The binder covered a mixed surface on the mitochondrial 5',3'-nucleotidase of Euteleostomi: a hydrophobic patch formed by a helix and nearby loops, bordered by basic and polar side chains. The binder's second helix lay across the patch, while its strands and a long acidic loop met the margins. Every structure and binding effect described here was predicted by computation, not measured.

Target sequence: MNDCVCVFRLQDKAISIWESKDFFLELDPLPGGVEAVKEMAKMDNTDVFICTSPIKHYNHCPYEKYAWVEKHFGHDFLDQVILTRDKTLVCGDILIDDKPDILGVEPNPTWEHILFTACHNQHLGESCPHRRLLSWDDDWRAILDSKRK

Starting minibinder, 93 residues: MDDEYELLNFVRENVNISDYIYEDLDDNYRIRLGTIYDEDGDLYLYQIIFDADGDVFAEYAVKLSDDDDEIFSLSEIIHLAKLLSREIREERR

Predicted starting complex, target first:
Amino acid sequence: MNDCVCVFRLQDKAISIWESKDFFLELDPLPGGVEAVKEMAKMDNTDVFICTSPIKHYNHCPYEKYAWVEKHFGHDFLDQVILTRDKTLVCGDILIDDKPDILGVEPNPTWEHILFTACHNQHLGESCPHRRLLSWDDDWRAILDSKRK
Amino acid sequence: MDDEYELLNFVRENVNISDYIYEDLDDNYRIRLGTIYDEDGDLYLYQIIFDADGDVFAEYAVKLSDDDDEIFSLSEIIHLAKLLSREIREERR
Repeated sequence: MNDCVCVFRLQDKAISIWESKDFFLELDPLPGGVEAVKEMAKMDNTDVFICTSPIKHYNHCPYEKYAWVEKHFGHDFLDQVILTRDKTLVCGDILIDDKPDILGVEPNPTWEHILFTACHNQHLGESCPHRRLLSWDDDWRAILDSKRK
Repeated sequence: MDDEYELLNFVRENVNISDYIYEDLDDNYRIRLGTIYDEDGDLYLYQIIFDADGDVFAEYAVKLSDDDDEIFSLSEIIHLAKLLSREIREERR
């Protein structure tokens, strides 16, 4: 076998993969994530939603994102699903998300963006204005408590 | 040289890789994963695949941002990286 190879047509392969049936349904939760959301949902005076962005190729993704929530949280939790490509339109106190820039048509969203740590945001340092959740083992209860009136 | 080789060098030099390491235990490969947003907000995935002897089997970068401006969560990126690496391993065998 030869050494390191630059792979031909990788973007087309990636697109084919995420447009395929079962890609979104078969996602593994991040470690501790399902457990944390379930625990949050049991807390007094706490409303929890799963806000997720479907791809435009709608053959499988919107269905499978909905089904994924039922699979991990049960049928009743489907009331808490928000499918949107613009999270700035969603009202809330906190948004936990790994994407460093959550942009959309609302310049002043109601939520505080809590940055979920990932390799693509880990190097941002102090220029990053967001509070962080390092993992689902981090103290997310303290973050929620900071927003209680 | 082709555009994919230039992409690999750009991403390799700019991504802070190695923050996520996972092994595909079923295939005896070790895979390191990195992601980066560039200046234009485009998302790239970097992977390096090691065989059982610890030698580099494959190293690649892929631009995940397409014309549809798709938004991916961390778990979606990890899932994509696993499936993409499997396809590359099967094509090179």

Each variant was made from, and compared with, the best design so far, called the baseline.

The D66Q/E76L variant showed poorer predicted binding. In the second helix, binder Glu76 had rested against target Phe24 and Leu27 while forming a salt bridge with Lys65. Leucine kept the nonpolar contacts and added target Phe23, but could not pair with the lysine. Binder Gln66, in the loop, settled against target Ile15, and the pose shifted. The lost bridge was a plausible cause, though neither edit was tested alone.

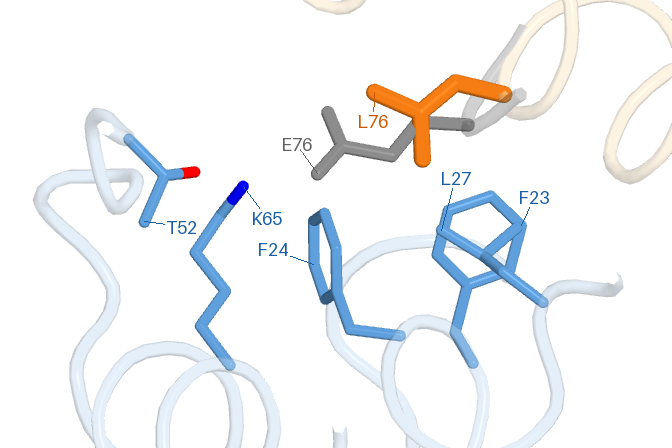
E76L beside target Phe23, Phe24, Leu27 and Lys65, with the old side chain gray, the new one orange and target residues blue. These views use one predicted model apiece and draw its polar contacts as dashes; the text counts only contacts that most of the models share.

E70V/E91A was worth a look, because it impaired modelled binding. Binder Glu70, in the loop, had touched target Ile55, hydrogen-bonded to the Lys56 backbone and paired with Arg85. Valine retained only the Ile55 contact. In the second helix, binder Ala91 gave up a salt bridge to target Lys13. Both edits removed a carboxylate from a basic partner, so either could have contributed.

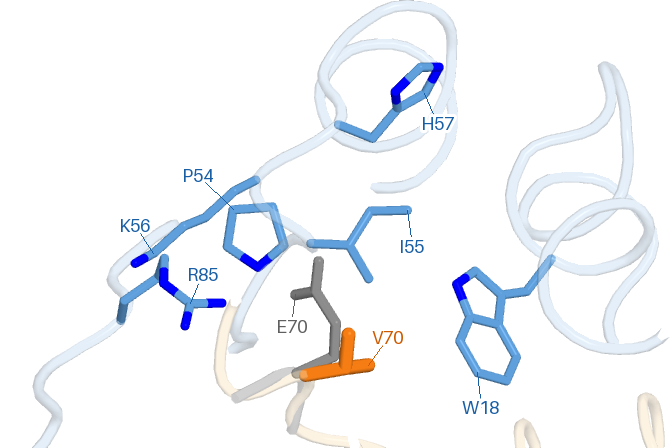
E70V with target Ile55, Lys56 and Arg85.

The E59I/L83G variant, modelled in complex with the target, was seemingly a weaker binder. On the binder's fourth strand, position 59 exchanged target Cys4 for Val5. Binder Leu83 had covered target Ile17 and Phe23, whereas glycine only grazed Ile17. Glycine leaves hydrophobic surface uncovered and tends to loosen helices, making it the likelier cause.

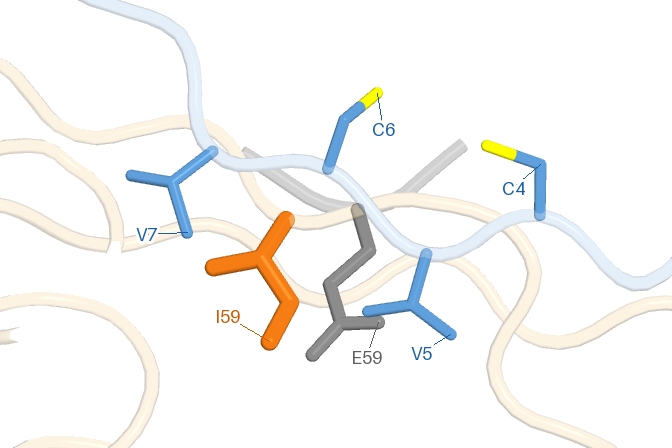
E59I near target Cys4, Val5, Cys6 and Val7.

E91Y could be thought of as a neutral edit for predicted binding. Tyrosine lost the salt bridge to target Lys13 and found no lasting partner. That bridge therefore seemed dispensable, which pointed to binder position 70 as the main source of the E70V/E91A setback.

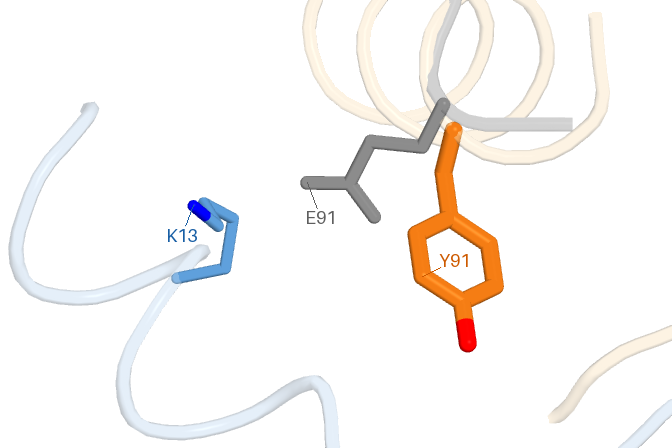
E91Y and target Lys13.

With I71V/L80R in place, the target was predicted to be engaged far worse than by the baseline. Binder Ile71, in the loop, had touched target Ser53 and Lys99, and binder Leu80, in the second helix, had nestled among target Ala14, Ile17, Trp18 and Phe23. The variant could not be placed reliably, so its contacts were unknown. Forcing a charge into that hydrophobic pocket probably cost more than trimming an isoleucine.

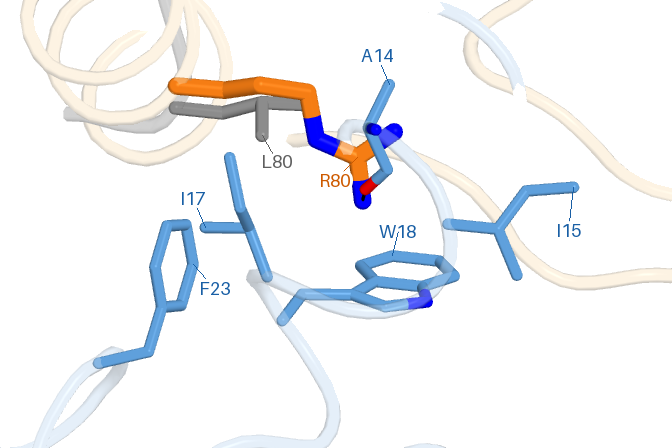
L80R with target Ala14, Ile17, Trp18 and Phe23.

The Y20H/E91M variant showed essentially unchanged computed binding. Binder Tyr20, in a loop, had leaned on target Cys119, while histidine held no steady contact. Binder Met91 traded the bridge to target Lys13 for a nonpolar contact with Phe8. Both positions appeared tolerant, and the starting design remained the baseline.

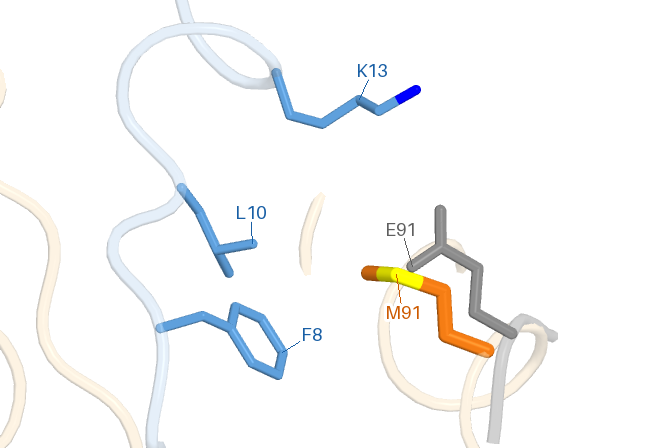
E91M near target Phe8, Leu10 and Lys13.

Y20F/S75A was worth a look, because it hardly moved predicted binding. Binder Phe20 also let go of target Cys119. In the second helix, binder Ser75 had only brushed target Leu27, Asp28 and Leu30, and alanine sat more firmly against the leucines. A methyl group suits such neighbours, but the pair brought no net benefit and was not kept.

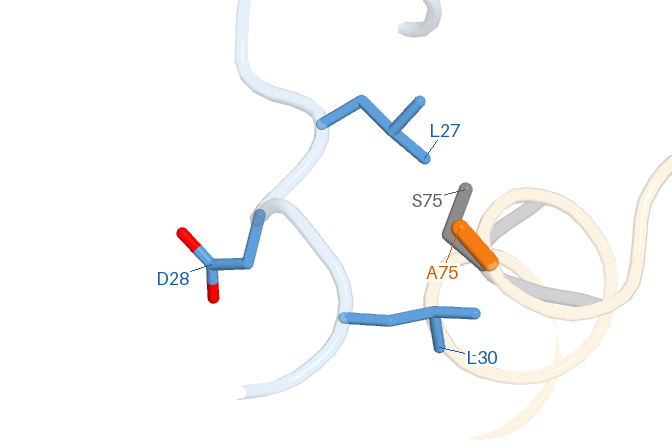
S75A beside target Leu27, Asp28 and Leu30.

T35S could be regarded as an upgrade to predicted binding. On the second strand, binder Thr35 had touched target Cys119 and His120 and hydrogen-bonded to the histidine. Serine preserved both interactions with His120 and released Cys119. Elsewhere, binder Asp68 left target Lys56 for a salt bridge with Lys99, and binder Ser65 lost its backbone bond to target Gln11. Removing the methyl group may have eased the strand's fit, though the contacts alone did not establish why. T35S was carried forward into the baseline.

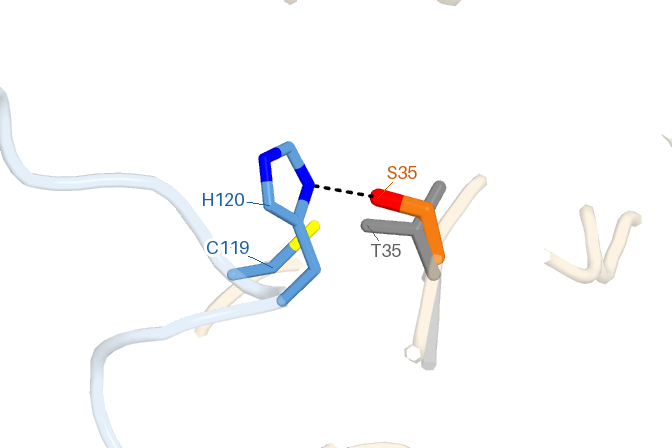
T35S with target Cys119 and His120.

With S75A in place, the modelled target was engaged about as well as by the new baseline. Serine at this binder position already touched target Leu30, and alanine did the same. A salt bridge appeared between binder Glu87 and target Lys13 without evident benefit. The hydroxyl seemed to matter little, and the edit was not retained.

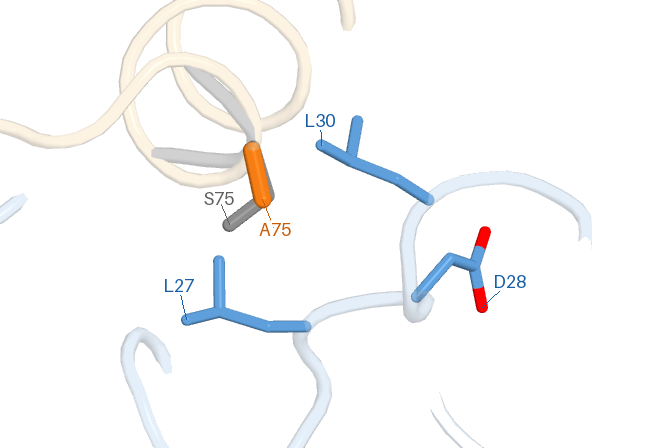
S75A near target Leu27, Asp28 and Leu30.

The S35L/E87Q variant showed poorer binding in the prediction. Binder Leu35 still touched target His120 but could not hydrogen-bond to it, and binder Tyr37 and Asp68 both lost hold of target Lys99. In the second helix, binder Gln87 lay against target Ile17, which glutamate had only skimmed. The result fitted a preference for a small hydroxyl side chain at position 35, although the second edit could not be excluded.

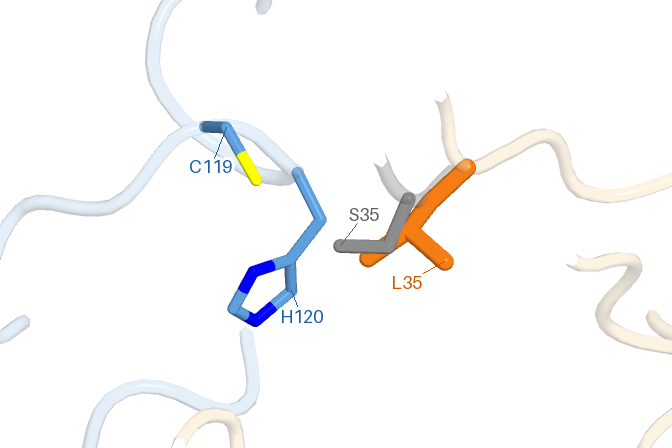
S35L beside target Cys119 and His120.

D68E merited a look, because it left computed binding about where it was. The longer acid in the binder's loop kept the salt bridge to target Lys99, suggesting that the flexible lysine accommodated either reach. Aspartate stayed in the baseline.

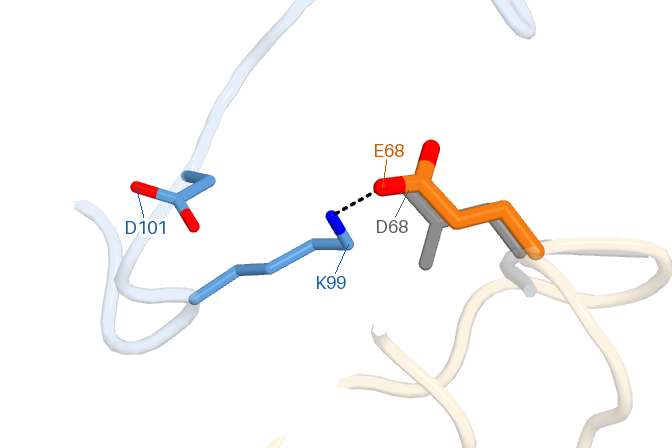
D68E with target Lys99 and Asp101.

Modelled on the target, the D19F/K63T variant appeared to be a weaker binder. Binder Asp19, in a loop, had only grazed target Cys119 and Gln122, and phenylalanine found no stable partner. On the fourth strand, binder Thr63 retained lysine's backbone hydrogen bond to target Gln11. The bridge from binder Asp68 to target Lys99 vanished while other contacts formed, so the interface offered no clear explanation.

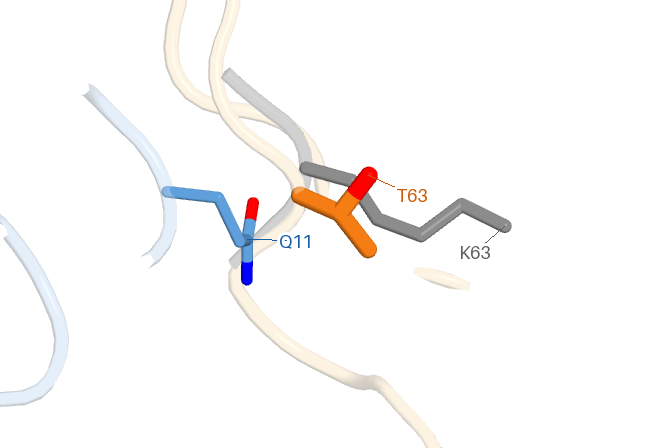
K63T and target Gln11.

D68T/E70D amounted to a neutral pair of edits for predicted binding. Binder Thr68 gave up the bridge to target Lys99, but touched Lys56 and used its own backbone to hydrogen-bond with target Lys56 and Arg85. Binder Asp70 reproduced glutamate's interactions with target Ile55, Lys56 and Arg85. Unlike valine, it preserved the carboxylate, which probably explained its acceptance. The baseline did not change.

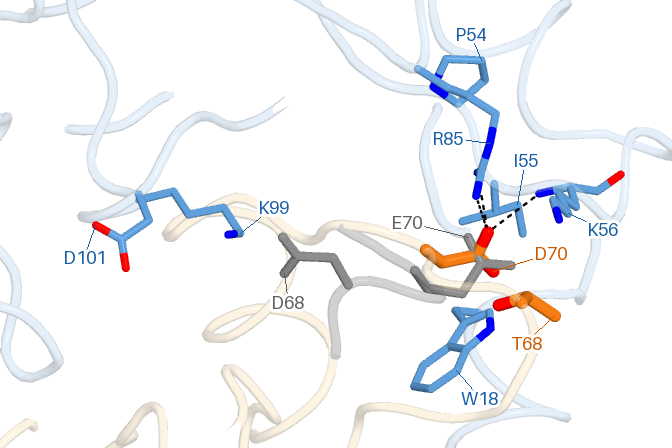
E70D and D68T with target Ile55, Lys56, Arg85 and Lys99.

With E59D/E70D in place, the target was predicted to be engaged better than by the baseline. Binder Asp70 again held target Ile55, the Lys56 backbone and Arg85. Binder position 59 made only glancing contact near the target's amino terminus, before and after. The loop readjusted: binder Asp66 met target Trp18, binder Ser65 regained its bond to target Gln11, and binder Asp68 returned from target Lys99 to Lys56. Because E70D had also appeared in a neutral pair and E59D was never tried alone, neither could take sole credit. Both joined T35S in the baseline.

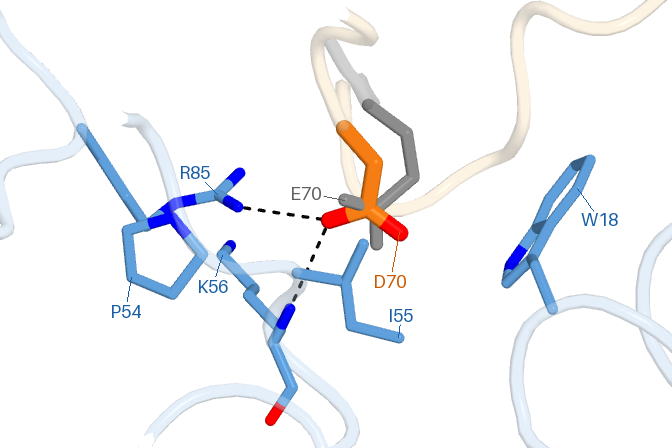
E70D near target Trp18, Ile55, Lys56 and Arg85.

The F72W/L80A variant showed much poorer predicted binding. Binder Phe72, in the loop, had spanned target Trp18 and Ile55, whereas tryptophan touched Trp18 and Phe23. Binder Ala80 reached only target Phe23, abandoning Ala14, Ile17 and Trp18, and the pose shifted. An underfilled pocket was a reasonable explanation, though the larger ring may also have displaced the binder.

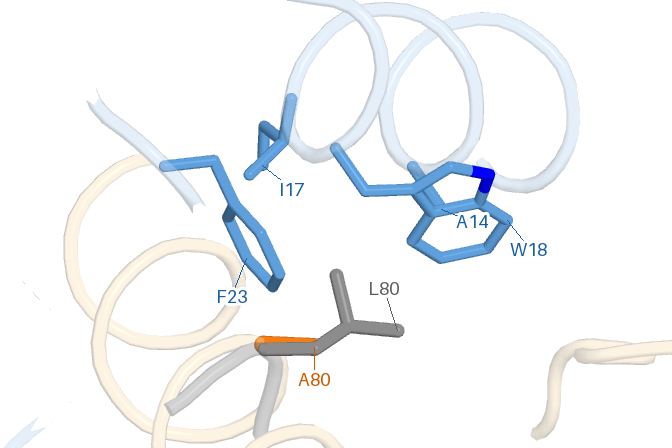
L80A with target Ala14, Ile17, Trp18 and Phe23.

I77R was worth a look, because it severely impaired modelled binding. Binder Ile77, in the second helix, had scarcely touched target His120, and arginine made no steady target contact. Yet the binder moved, its Ser35 losing target His120 and its Tyr37 losing target Lys99. Isoleucine probably supported the packing of helix against strands, where a long, charged side chain would fit badly. The edit was discarded.

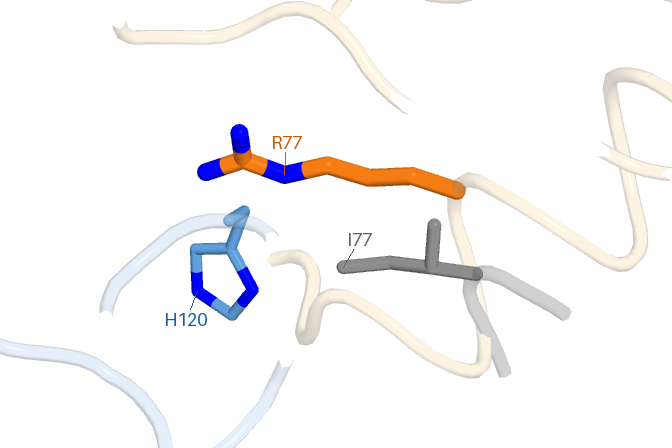
I77R and target His120.

The best design overall was T35S/E59D/E70D, which had a confidently modelled interface and was predicted to bind better than the start.

Final sequence: MDDEYELLNFVRENVNISDYIYEDLDDNYRIRLGSIYDEDGDLYLYQIIFDADGDVFADYAVKLSDDDDDIFSLSEIIHLAKLLSREIREERR

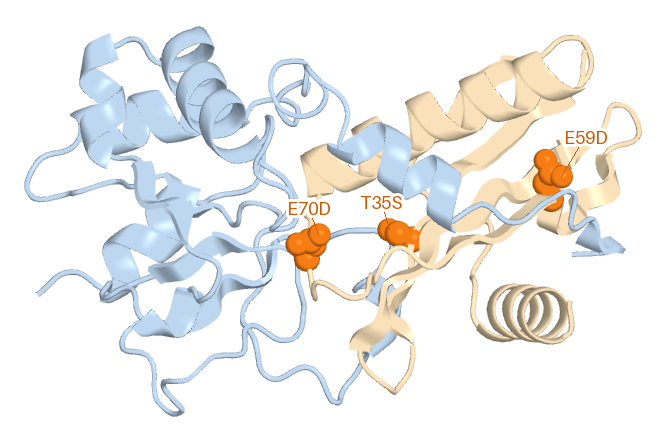
The whole final complex, with the target pale blue, the binder pale orange and the side chains changed by T35S/E59D/E70D as orange spheres.

The predictions favored a hydrophobic centre with well-placed polar groups around it. Binder Leu80, Leu83 and Phe72 covered the patch around target Ile17, Trp18 and Phe23, while binder Leu74, never edited, lay against target Leu30, Phe116 and Ala118. At the margins, the preferred binder residues were a small hydroxyl side chain at 35 for target His120, an acid at 70 for target Arg85 and the Lys56 backbone, and glutamate at 76 for target Lys65. Aspartates at binder positions 59 and 70 did well together, while positions 20, 68, 75 and 91 tolerated the replacements tried.

With the caution that much of the evidence came from paired edits, the predictions argued against charging or shrinking the central leucines, and against putting hydrophobic side chains at binder positions 35, 70 and 76. They also favored keeping binder Ile77, which hardly met the target but appeared to hold the binding surface in shape.